# Mutating an antibody against a Caldicellulosiruptor helix-turn-helix protein

The target was a helix-turn-helix domain protein from Caldicellulosiruptor: MNILEKLRRERNLSISKVSIKTGLNYNILWQVEKGYRKAYPRMMKALSEFYGVAVNEIFEDDGTPKVVNR

The starting binder was an antibody Fv: VH: QVQLVESGGGVVQPGRSLRLSCAASGFTISDYNMHWVRQTTGKGLEWVAIIMFEGGDEYYADSVKGRLTISRDNSKNTLYLQMNSLRVEDTALYYCARDGPLGPDFLFGFAIWGQGTMVTVSS VL: DIQMTQSPSTLSASVGDRVTITCRASQSVYDDLAWYQQKPGKAPNLLIYKTDSLESGVPSRFSGSGSGTEFTLTISSLQPDDFATYYCQQYFFPDTFGQGTRVEIK

The predicted pose of the binder on its target:
């Protein structure tokens, strides 16, 4: 599980709701959360602002979502 | 064979309502994000609305918000566009389009479109 | 919303010509850009996705390039079947299209 999935599930949000609220494409957002794609800088900023969590707490420098230790 | 077929267009006066249908065959409509896109000679292609397969969430272009409503009926495998309070500027050829499939690969754009149904709003 | 601007609006060309159409985004769409071809009375036909990937069945004379805010569709040697209108689309969200470029016979 990565921190994007954790933050989203904690707020009882679907990926479609996040897409609509952030203005990010659903398919791209899905790929980033599933680890198939790195987030672009604009996506990192939008998700940071949406969740209220600093960019560097969500993403590695290259746009890879951070893995959550369980 | 994957196919989309629009219907329900016609000539109506401003302020009236119209309901467009998009019948899907060869795939299950609720497995894809589905879109309406309209076209005029003046503006070309204009995206109108999306219905998300996940949860049926909807999003609209600002130009149609509050007047047009996208929906689907999964039992009929059909997408709809309810058009209320129609204006002359809503005059267009209306297409439905299927979004690309989800997967590890990149987004493919809209590869599957219907033939369009014409809506004319005039006095 | 991200505004897409195509140039030229209309282009006259002869069979065999190299044709170049440009598309500019009001802000970066990275490489999430598609190109469509549309002939009169027909639905748009997807040519290129993700800037430079040809959709299945599209002739190799079509190519795409660019990144960020500037994108180009190139037809290396125009054929009679290529006289059509071309649209770019960004799919970052919400989707927006360029206003179209009509390629017509000279």

The site covered three stretches of the target. Heavy CDR-H2 faced S14 through I20, along with Y26. Heavy CDR-H3 and light CDR-L3 shared the middle, from G23 to Q31, and light CDR-L1 reached R37 through R42. Numbering is sequential along each chain, and antibody residues are marked heavy or light. All structures and outcomes here were computed predictions, with none measured in a lab.

Design 1. Heavy P104->L was predicted to impair binding severely relative to the start. The CDR-H3 proline had rested against target Y36. The leucine version could not be placed reliably, so its contacts were unknown. Proline restricts the backbone and may have held the loop in a shape that suited the target.

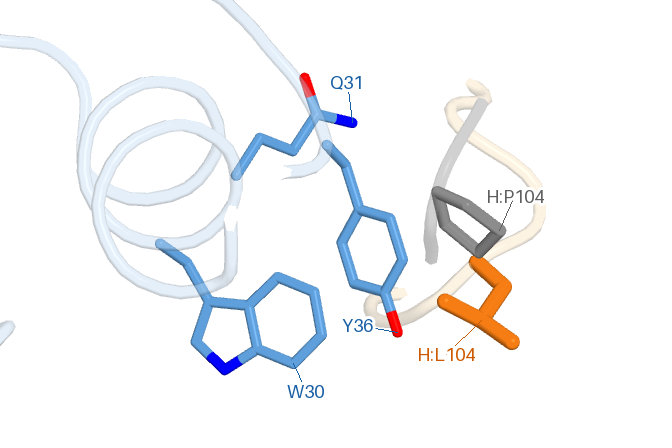
Heavy P104->L near target W30, Q31 and Y36, with the old side chain in gray, the new one in orange and target residues in blue. Here and below, any dashes link polar atoms that lie close in one sampled model; the discussion ignores those that don't recur across predictions.

Design 2. With heavy Y59->F, the modelled interface deteriorated. The CDR-H2 tyrosine had leaned on target I20, whereas phenylalanine made no consistent contact. Only a hydroxyl separates the two, so that group may have helped position the ring. The starting design remained the current lead.

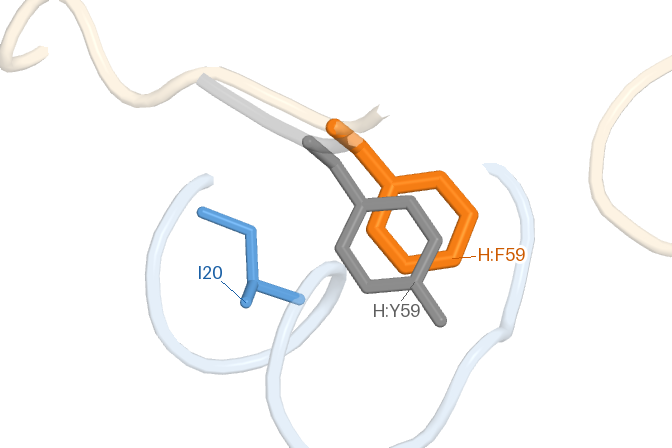
Heavy Y59->F beside target I20.

Design 3. Heavy L107->P was predicted to be harmless, but brought no gain and was not kept. Neither residue at this CDR-H3 position engaged the target consistently, and the loop apparently accommodated the stiffer backbone.

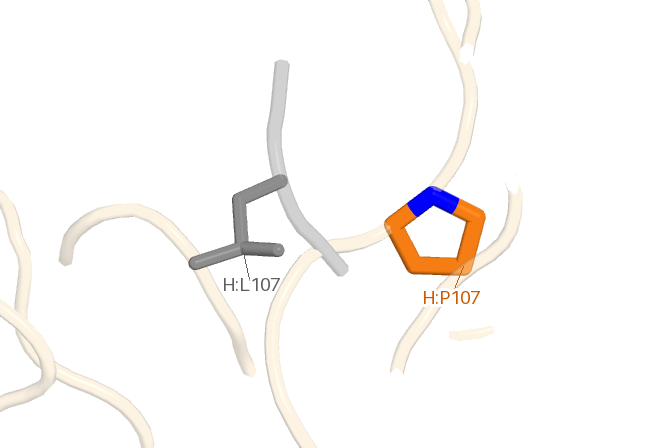
Heavy L107->P, with the old binder laid onto the new pose and no target residue near enough to draw.

Design 4. Heavy G55->D was predicted to improve binding and became the current lead. The CDR-H2 glycine had made no lasting contact, while aspartate formed a hydrogen bond to target S14 and a salt bridge with target K17. A carboxylate suits this pairing of a hydroxyl and a positive charge, which probably outweighed the loss of a hydrogen bond from the heavy E54 backbone to target S16.

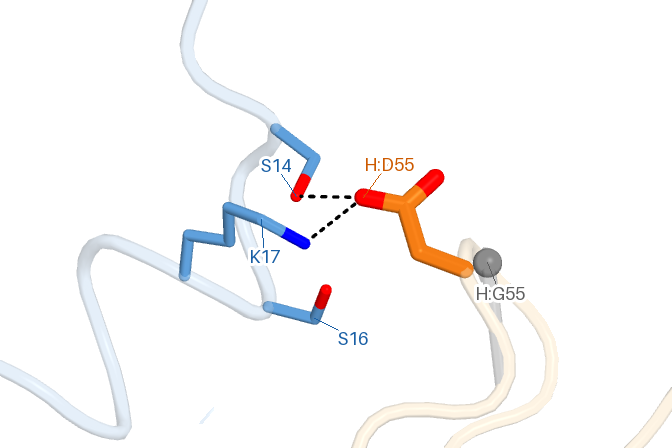
Heavy G55->D with target S14, S16 and K17.

Design 5. Light F92->Y left predicted binding about the same and was set aside. The CDR-L3 ring still touched target L24 and R42, and the backbone bond to target N25 survived. Tyrosine gained contact with target I28 and a hydrogen bond to the target M43 backbone, but gave up packing against Y40 and M43. Light D32 also lost its hold on target Y40, so gains and losses may have cancelled.

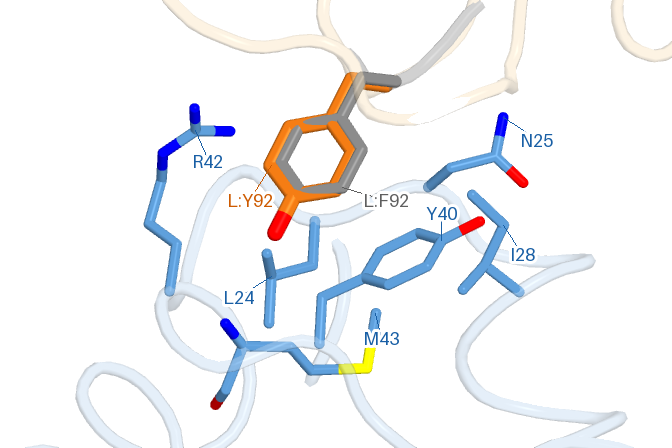
Light F92->Y among target L24, N25, I28, Y40, R42 and M43.

Design 6. Heavy D99->E was predicted to be neutral, and the current lead stood. Both acids hydrogen-bonded to target N27 from CDR-H3, so the longer side chain fitted without adding anything.

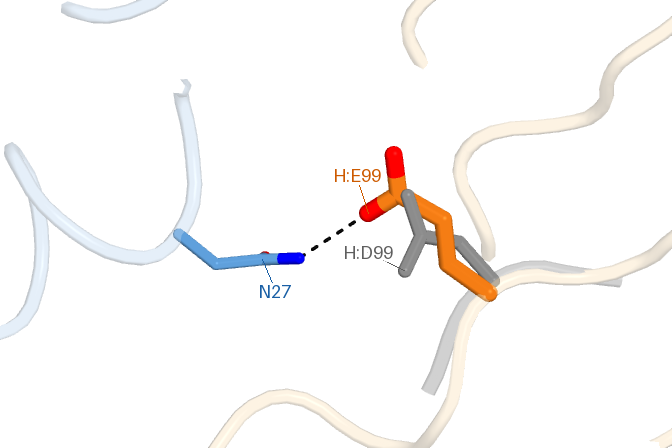
Heavy D99->E beside target N27.

Design 7. After light D32->G, the modelled interaction was about as strong as before. The CDR-L1 aspartate had formed a salt bridge with target R37, touched I28 and Y40, and hydrogen-bonded to Y40. Glycine did none of this, and light F92 also lost its contact with target L24 and its backbone bond to N25. The contacts did not explain why this cost so little. The mutation was not kept.

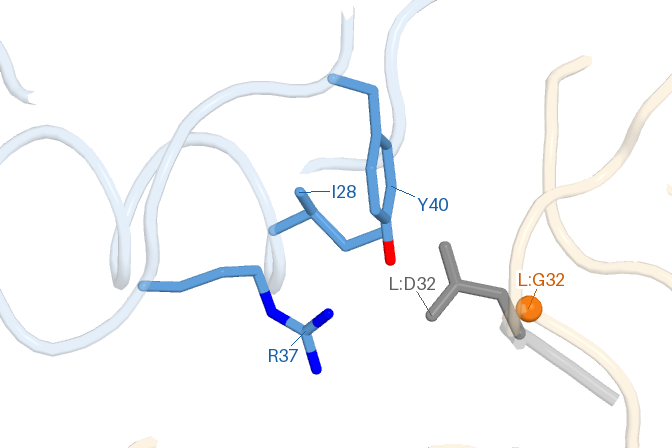
Light D32->G with target I28, R37 and Y40.

Design 8. The heavy F108->D variant was expected to be a weaker binder and was dropped. The CDR-H3 phenylalanine had lain across target N27, I28 and Q31. Aspartate exchanged these contacts for a salt bridge with target R37, while heavy M52 lost touch with target I20. A charge near the hydrophobic target I28 may have cost more than the salt bridge returned.

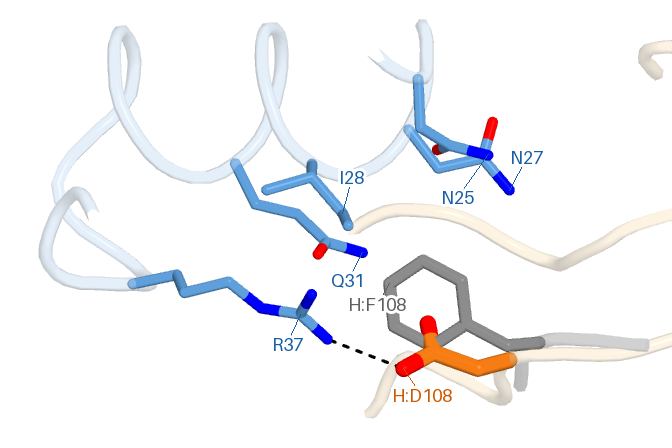
Heavy F108->D among target N25, N27, I28, Q31 and R37.

Design 9. Light Q27->E made little difference to predicted binding and was not carried forward. The CDR-L1 glutamine had only grazed target R42, and glutamate formed a salt bridge with it. Competition from water often limits what such pairs contribute, which may have applied here.

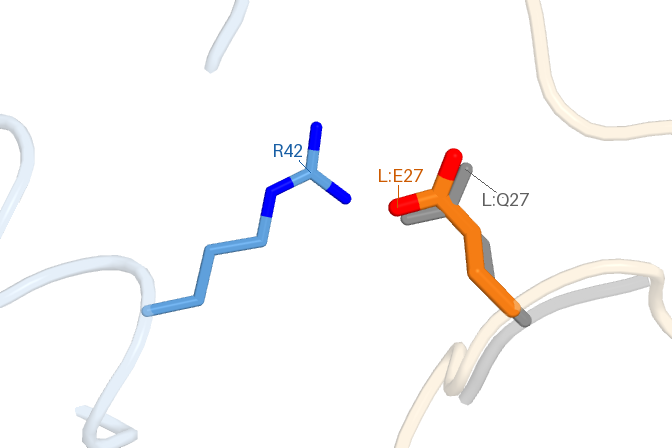
Light Q27->E beside target R42.

Design 10. With heavy M52->F, the modelled interaction got stronger. Phenylalanine kept the CDR-H2 methionine's contacts with target S16, I20 and Y26 and added S19, while heavy E54 gained contact with target I15. The broad, rigid ring probably covered this partly hydrophobic patch more fully. The mutation joined heavy G55->D in the current lead.

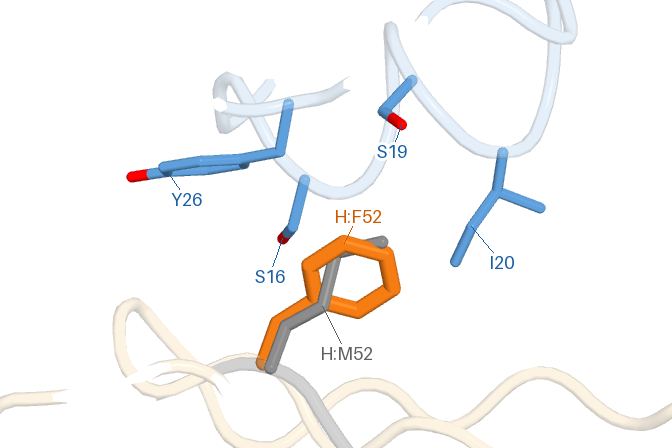
Heavy M52->F with target S16, S19, I20 and Y26.

Design 11. Heavy F108->H was predicted to be harmless, though it did not displace the current lead. Histidine merely brushed target N27, where phenylalanine had covered N27, I28 and Q31, and heavy D99 lost its hydrogen bond to N27. In return, target Q31 gained a hydrogen bond from the heavy F106 backbone and a contact with heavy L107. With a largely uncharged ring here, the neighbouring loop residues seemed able to compensate.

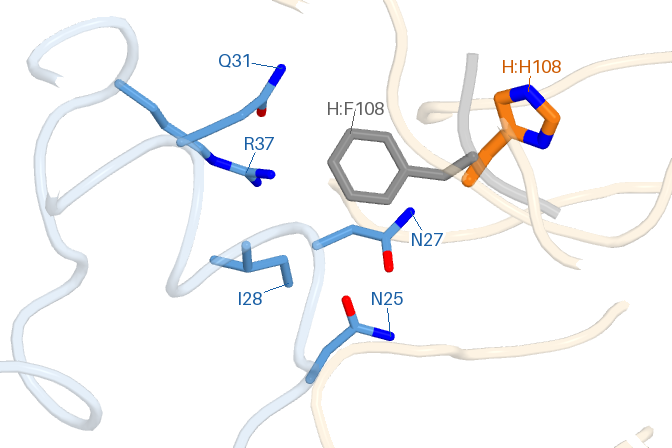
Heavy F108->H among target N25, N27, I28, Q31 and R37.

Design 12. The heavy F53->L variant was expected to bind about as well as the current lead and was not kept. Both CDR-H2 side chains sat against target Y26, suggesting that an aromatic ring was optional. Heavy N33 picked up target Y26 and a hydrogen bond to N27, heavy D57 shifted its packing from target I20 to S16, and heavy E54 lost packing against target I15 and Y26.

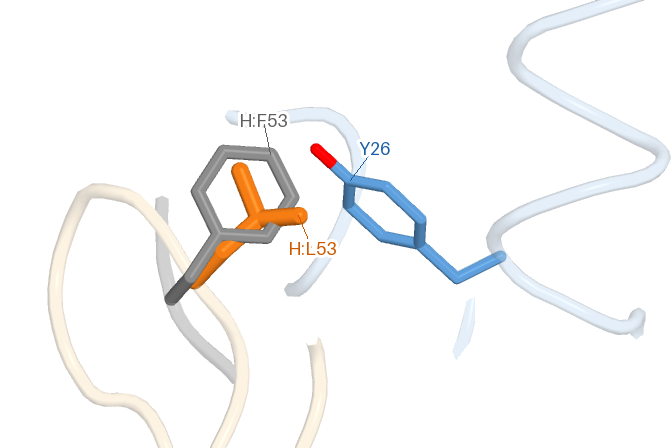
Heavy F53->L beside target Y26.

Design 13. With heavy D57->P, the modelled interface deteriorated sharply, and the mutation was discarded. The CDR-H2 aspartate had hydrogen-bonded to target S16 and formed a salt bridge with K17. Proline touched target S16 and I20 but made neither bond. Heavy D55 also lost its salt bridge to target K17, and heavy E54 its packing against target S14 and I15. Both the missing charge and a distorted loop may have contributed.

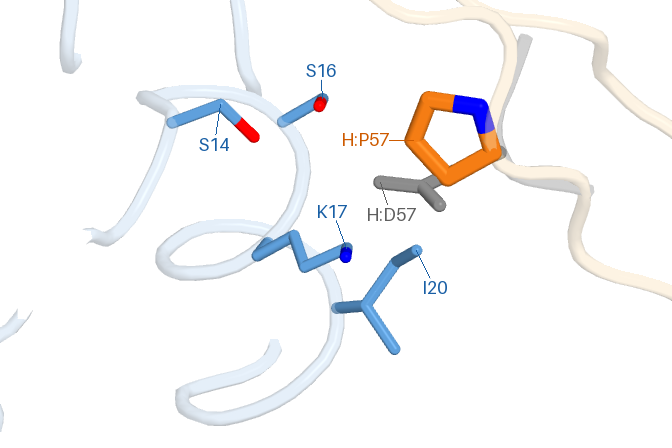
Heavy D57->P with target S14, S16, K17 and I20.

Design 14. Light P94->R was predicted to be helpful and entered the current lead. The CDR-L3 proline had made no regular contact. Arginine hydrogen-bonded to the target I20 backbone, lay against target G23 and bonded to it backbone to backbone. Unlike proline, arginine has hydrogen-bond donors in both backbone and side chain, which likely suited the carbonyls at this helix end. Light Q27 gained a hydrogen bond to target R42 and light F93 settled against it, while light S28 lost its bond to R42 and light D32 let go of target Y40.

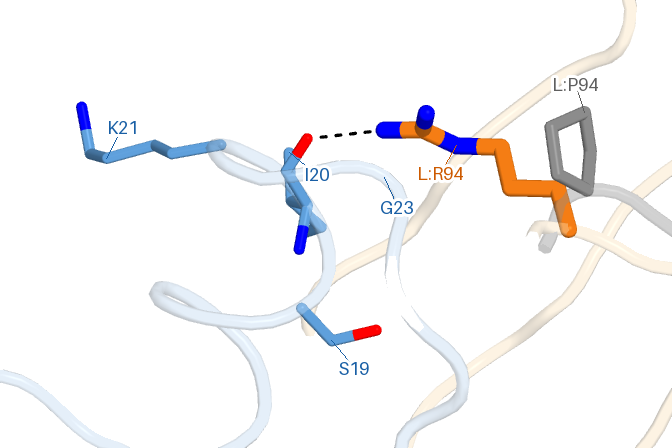
Light P94->R with target S19, I20, K21 and G23.

Design 15. Heavy G103->I left predicted binding essentially unchanged and was not kept. This CDR-H3 position bonded to target Q31 through its backbone, which isoleucine did too. Heavy D99 lost its hydrogen bond to target N27 at no evident cost.

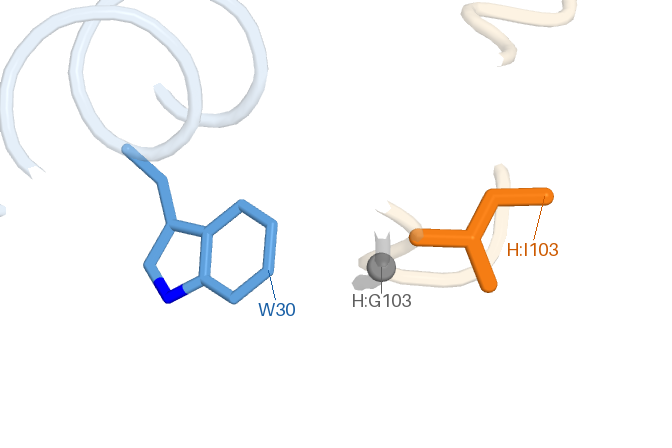
Heavy G103->I near target W30.

The best design combined heavy G55->D, heavy M52->F and light P94->R. It had a confidently modelled interface and was expected to be a far stronger binder than the start: VH: QVQLVESGGGVVQPGRSLRLSCAASGFTISDYNMHWVRQTTGKGLEWVAIIFFEDGDEYYADSVKGRLTISRDNSKNTLYLQMNSLRVEDTALYYCARDGPLGPDFLFGFAIWGQGTMVTVSS VL: DIQMTQSPSTLSASVGDRVTITCRASQSVYDDLAWYQQKPGKAPNLLIYKTDSLESGVPSRFSGSGSGTEFTLTISSLQPDDFATYYCQQYFFRDTFGQGTRVEIK

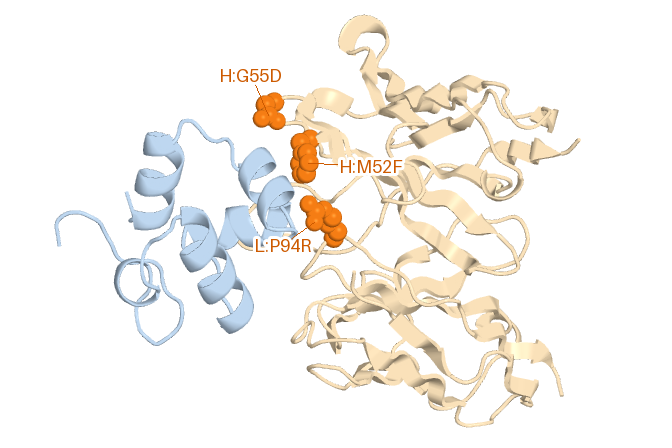
The final complex, with the target in pale blue, the binder in pale orange and the side chains of heavy F52, heavy D55 and light R94 as orange spheres.

Against this target, the predictions favored acids at heavy 55 and 57 facing target S14, S16 and K17, a broad aromatic ring at heavy 52 against target I20 and Y26, and arginine at light 94 to bond with the target backbone at I20 and G23. They also favored keeping tyrosine at heavy 59, proline at heavy 104 and an uncharged ring at heavy 108. Aromatic residues at light 30 and 92 covered the target's Y40 to M43 stretch, although neither was tested with a non-aromatic replacement.

Heavy 53, 99, 103 and 107 and light 27, 32 and 92 each tolerated the one substitution tried, and designs adding salt bridges to target R37 or R42 brought no predicted gain. The changes to avoid were proline at heavy 57 and leucine at heavy 104 above all, followed by aspartate at heavy 108 and removal of the hydroxyl from heavy Y59.